Editing a minibinder against bovine lymphotoxin-alpha

The target is bovine lymphotoxin-alpha, a cytokine of the TNF family: LRGIGLTPSAAQPAHQQLPTPFTRGTLKPAAHLVGDPSTQDSLRWRANTDRAFLRHGFSLSNNSLLVPTSGLYFVYSQVVFSGRGCFPRATPTPLYLAHEVQLFSPQYPFHVPLLSAQKSVCPGPQGPWVRSVYQGAVFLLTRGDQLSTHTDGISHLLLSPSSVFFGAFAL

The starting design is a 68-residue minibinder: QALLTITEDDPPPDEPDGFDGMERVARIIQRQIEREEGDPERKRLLLRILERVLEMIAEIEAEMAEEQ

The site is a largely hydrophobic face of the target's beta sheet. The binder's N-terminal strand pairs with the backbone of target Y134, G136 and V138. Its first helix lies across target H32, Y76, Y134 and F165, while its second covers target F53, F74, F169 and L171 and forms salt bridges with target R55. All structures and binding effects here are computed, not measured, and may be mistaken. Each mutant is compared with its parent, the best design so far, and edits always refer to the binder.

I60L is predicted to be neutral. Either side chain at this second-helix position rests against target F53, suggesting some tolerance for shape there. The starting design remains the parent.

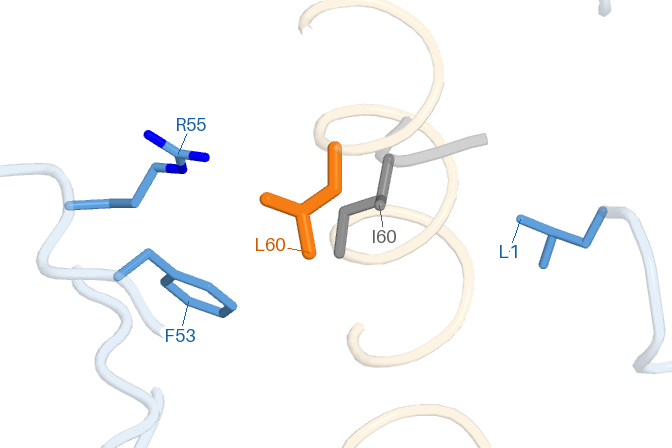
I60L near target L1, F53 and R55, with the old side chain in gray, the new one in orange and target residues in blue. Dashes in these pictures mark polar contacts in a single prediction; a bond that most other predictions lack is treated as absent in the text.

T5V leaves computed binding about the same and is not kept. In the binder's strand, threonine and valine both just graze target G136 and A137, so the hydroxyl probably contributes little.

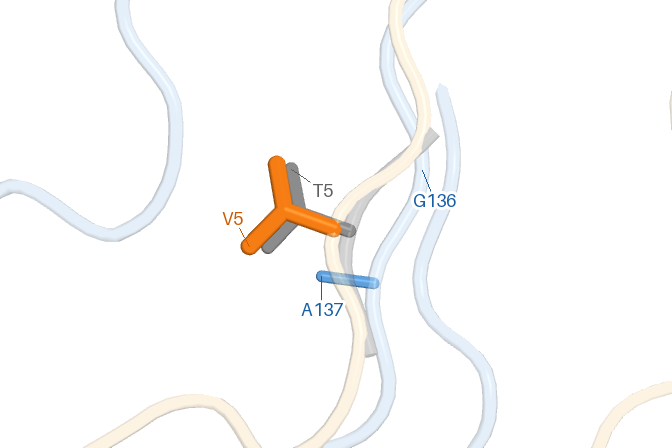
T5V beside target G136 and A137.

The D39N mutant is predicted to bind more weakly and is dropped. The edit removes a charge from a loop, but neither residue has a lasting contact with the target, so local contacts do not explain the loss.

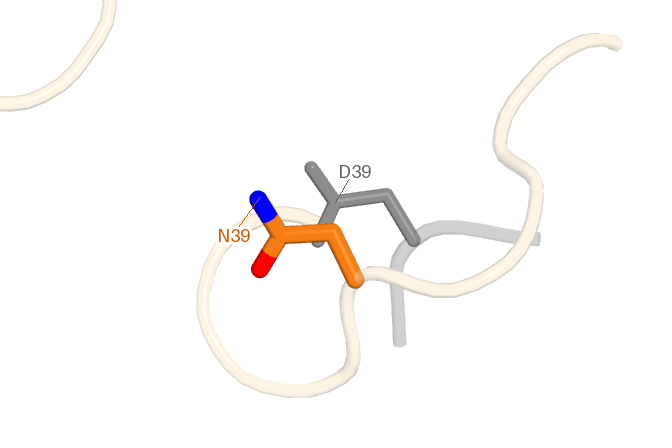
D39N, with no target residue near enough to draw.

With I49V, computed binding holds level, and the parent stays. Valine is one carbon smaller, yet from the second helix it still reaches the same hydrophobic cluster of target F74, F169 and L171.

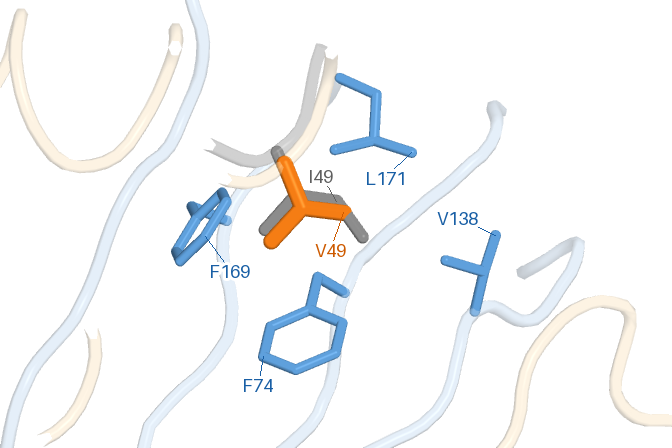
I49V among target F74, V138, F169 and L171.

I49L is predicted to be deleterious and is discarded. Leucine keeps target F74 and L171 but exchanges F169 for V138. Isoleucine and valine both branch at the beta carbon, and that shape may fit the cluster better in this pose.

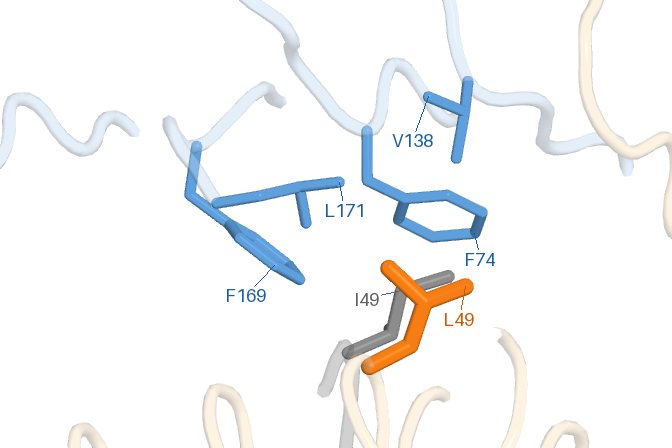
I49L among target F74, V138, F169 and L171.

D20S/R48E/I60L is predicted to bind much like the parent and is set aside. Binder position 20, in the loop before the first helix, moves from target S162 to R51, and position 60 moves from target F53 to R51. Glutamate at 48 removes a positive charge near target K28 but loses most of the contact with target L171, effects that may cancel.

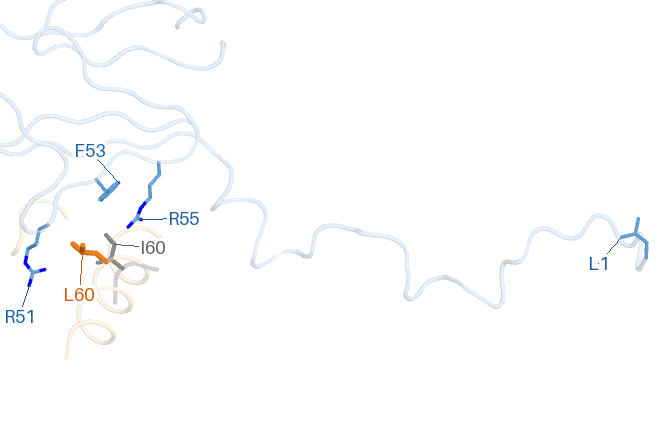
I60L with target L1, R51, F53 and R55.

E15T makes no appreciable difference to predicted binding and is not adopted. The loop glutamate only brushes target S162 and threonine finds no regular partner, so there seems little at stake.

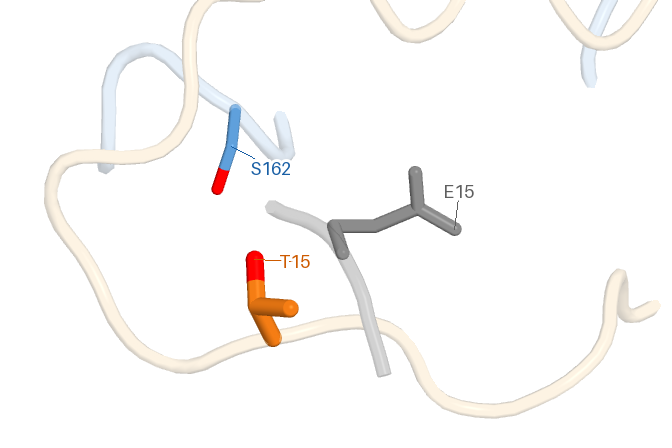
E15T near target S162.

For R48E/I49L/M56R, the prediction is neutral. The binder shifts its pose: position 48 leaves target L171 for L1 and F22, and position 49 trades target F169 for F22. Arginine at 56 keeps target F169, gives up F53, and gains K28 and a hydrogen bond to the target G25 backbone. These new contacts may offset the cost of I49L alone. The parent is unchanged.

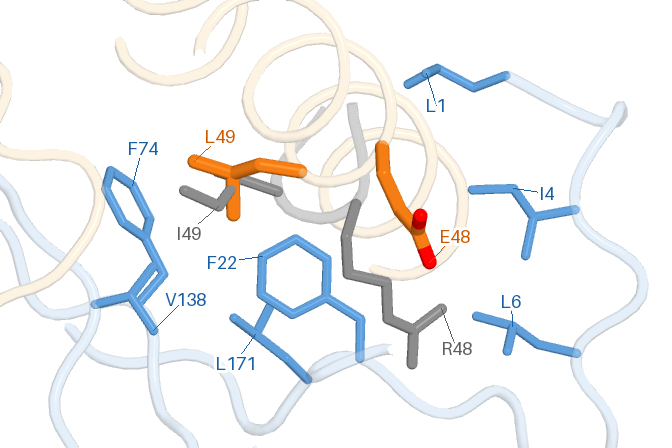
I49L and R48E with target residues including L1, F22, F74 and L171.

With E61D, computed binding goes up. Glutamate at this position late in the second helix has no consistent partner, whereas aspartate forms a salt bridge with target R51. The charge is the same, so the shorter side chain presumably places it better. Binder D20 and I60 also settle against that arginine. This mutant becomes the parent.

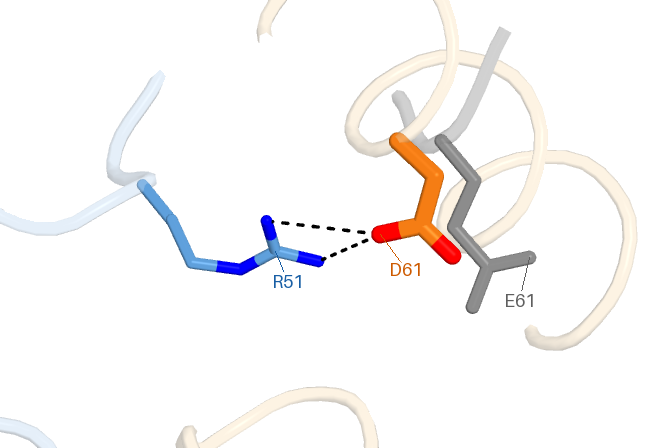
E61D beside target R51.

R52V/M56L/I60L is predicted to be neutral and is not carried forward. Valine at 52 holds target F169 but loses arginine's hydrogen bond to the target A170 backbone. Leucine at 56 adds target A30 to F53 and F169, and position 60 keeps target R51 and F53. This helix face apparently accepts several aliphatic combinations.

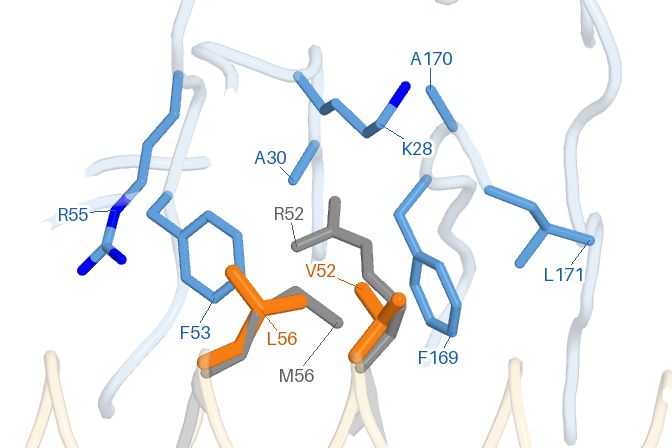
R52V and M56L with target residues including A30, F53, F169 and A170.

Computed binding hardly moves with F19H, so the parent stands. The loop phenylalanine only skims target S162 and histidine makes no persistent contact, so neither ring seems to matter much to the interface.

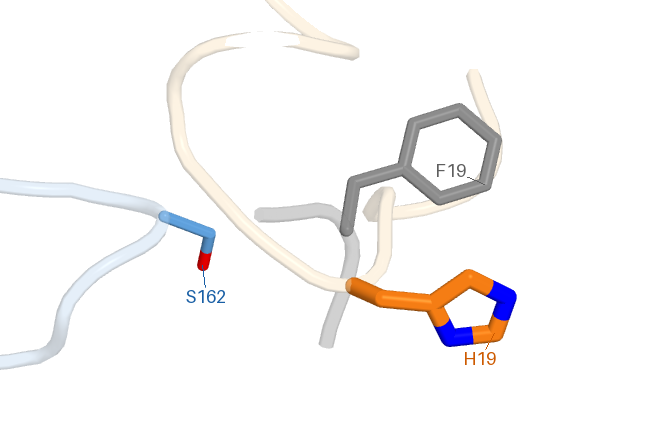
F19H near target S162.

L4M/I57Y/I60E probably lowers computed binding and is not kept. Methionine at 4 preserves the backbone pairing and side-chain contact with target V138. Tyrosine at 57 meets target L1, and glutamate at 60 abandons target R51 and F53 for a salt bridge with target R2. Binder D20 and D61 both lose their bridges to target R51, a plausible cost, though no single edit can be blamed.

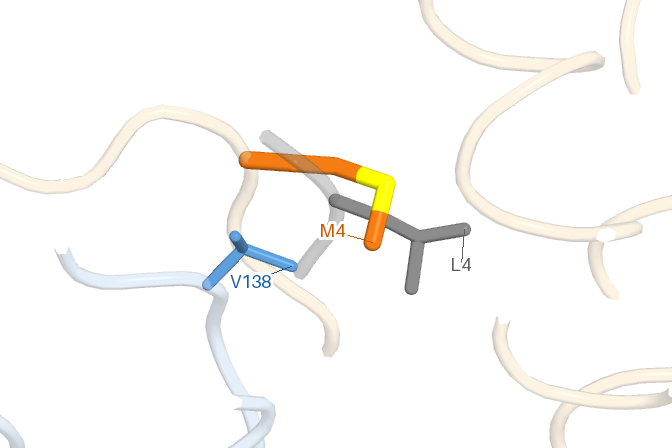
L4M beside target V138.

The R48E/R52V/V53A mutant is predicted to bind more weakly and is dropped. Position 48 loosens its hold on target L171, while 52 gains that contact and loses its hydrogen bond to target A170. Alanine at 53 still touches target F169. Shrinking two neighbors together may cover that ring less well, but strand contacts with target V138 and Y134 also go, so the cause is uncertain.

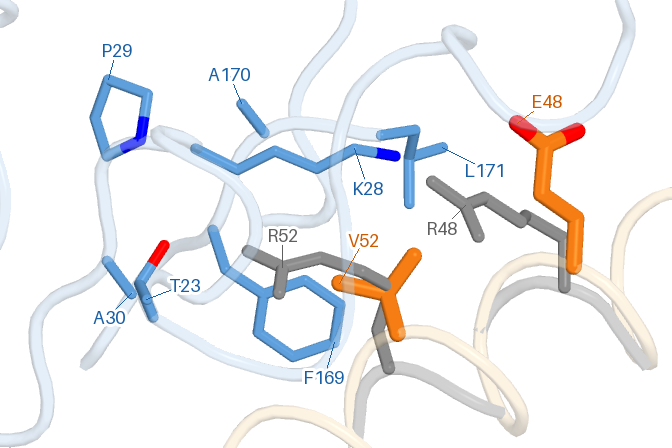
R52V and R48E with target residues including K28, F169, A170 and L171.

F19L/R48E/R52I/I60L is predicted to bind slightly more tightly and becomes the parent. Isoleucine at 52 gives up the hydrogen bond to target A170 but spans both F169 and L171, a natural setting for a bulky aliphatic group. Glutamate at 48 removes the like-charge pairing with target K28, and positions 19 and 60 keep their partners. R52I may help, but its share of the small gain is not isolated.

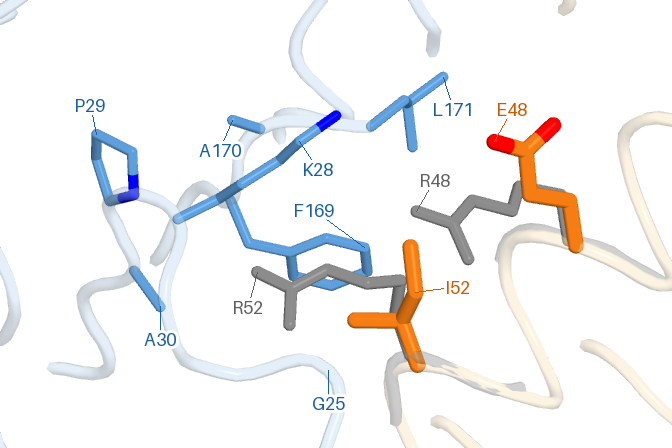
R52I and R48E with target residues including K28, F169, A170 and L171.

Computed binding falls steeply with T5F/G21M/M22Y, which is discarded. Each larger side chain gains contacts: 5 with target L115, 21 with target H32, R51, P161 and F165, and 22 with target F53 as well as H32. However, binder V25 loses target Y76, and binder M56 loses target F53. Extra bulk at the start of the first helix may disturb how both helices sit, although the strand edit could also contribute.

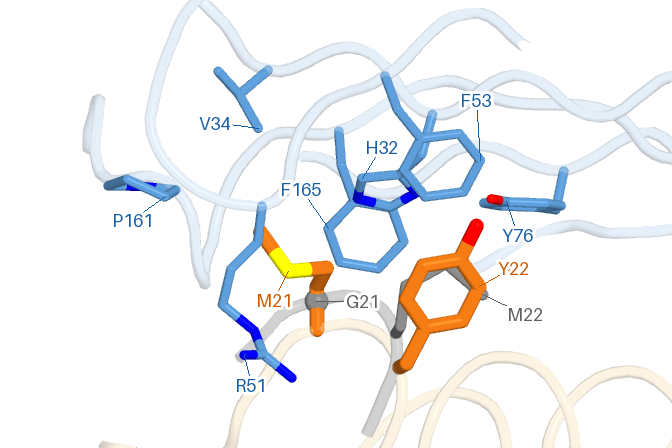
G21M and M22Y with target residues including H32, R51, F53, P161 and F165.

D61E is predicted to be deleterious. Restoring glutamate removes the salt bridge to target R51 and leaves the position without a regular partner. Single edits in both directions now favor aspartate, which the parent retains.

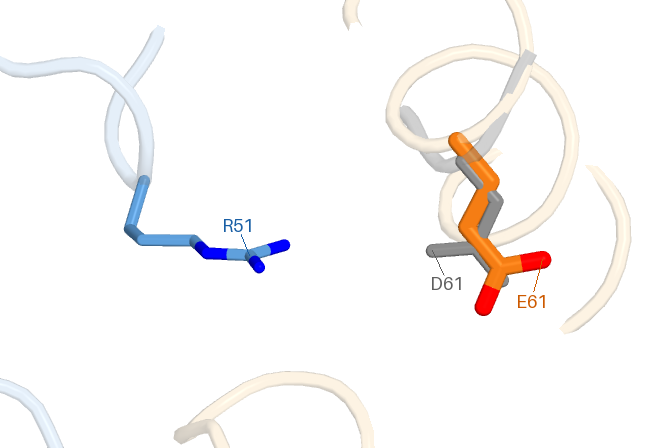
D61E beside target R51.

D20S/V25T/V53A is predicted to be beneficial and is adopted. In the first helix, valine at 25 lay against target Y76 and F165; threonine instead contacts target Y134 and hydrogen-bonds to it. A small hydroxyl-bearing residue suits a tyrosine, which offers both a ring and a polar group. Serine at 20 gives up a salt bridge to target R51, and alanine at 53 nearly loses target F169, but binder M22 now reaches that ring. The new hydrogen bond is an appealing explanation, though V25T is never tested alone.

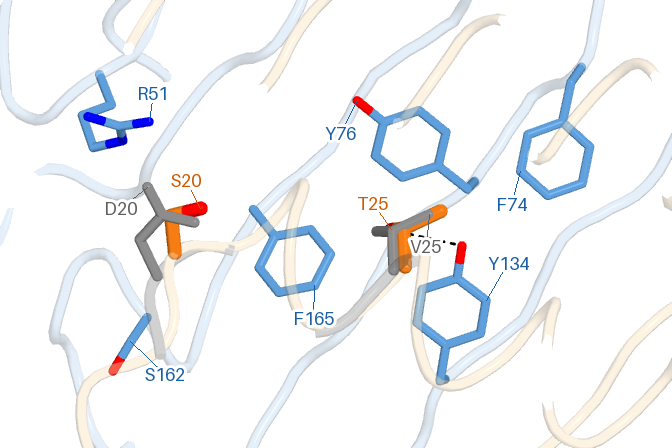
V25T and D20S with target residues including R51, Y76, Y134 and F165.

That mutant is the best design overall and is predicted to bind far more tightly than the start. It carries F19L/D20S/V25T/R48E/R52I/V53A/I60L/E61D: QALLTITEDDPPPDEPDGLSGMERTARIIQRQIEREEGDPERKRLLLEILEIALEMIAELDAEMAEEQ

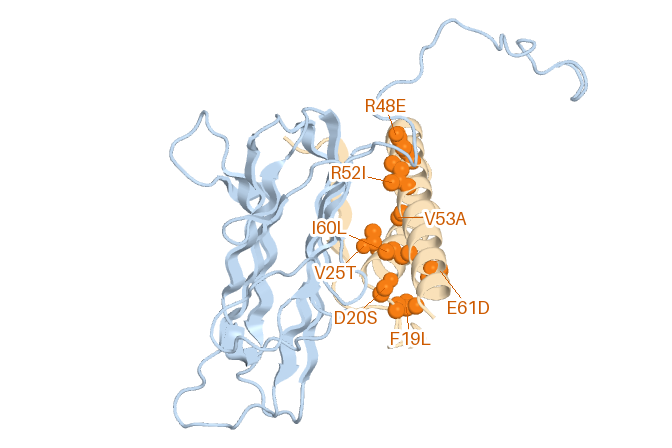
The final complex, with the target in pale blue, the binder in pale orange and side chains that differ from the start as orange spheres.

The predictions favor a binder that pairs a strand with the target's sheet and covers the aromatic face beside it. Binder L3, L4, I6 and E8 supply backbone hydrogen bonds to target V138, G136 and Y134, and binder D9 adds a salt bridge to target K119. On the first helix, the favored design places M22 against target H32 and F169, R24 against target F165, and T25 and I28 against target Y134.

On the second helix, the predictions favor aliphatic side chains: a beta-branched one at 49 for target F74 and F169, isoleucine at 52 in the best combination, methionine or leucine at 56, and leucine or isoleucine at 60 for target F53. Acids follow, with binder E59 and E63 meeting target R55. The best-supported preference is aspartate over glutamate at 61, facing target R51.

They disfavor I49L or D39N alone, added bulk at binder positions 5, 21 and 22 together, and probably the combination that puts glutamate at 60. Alanine at 53 depends on context: it appears in a predicted loss beside valine at 52 and a predicted gain beside isoleucine, so shrinking both positions that far at once is best avoided.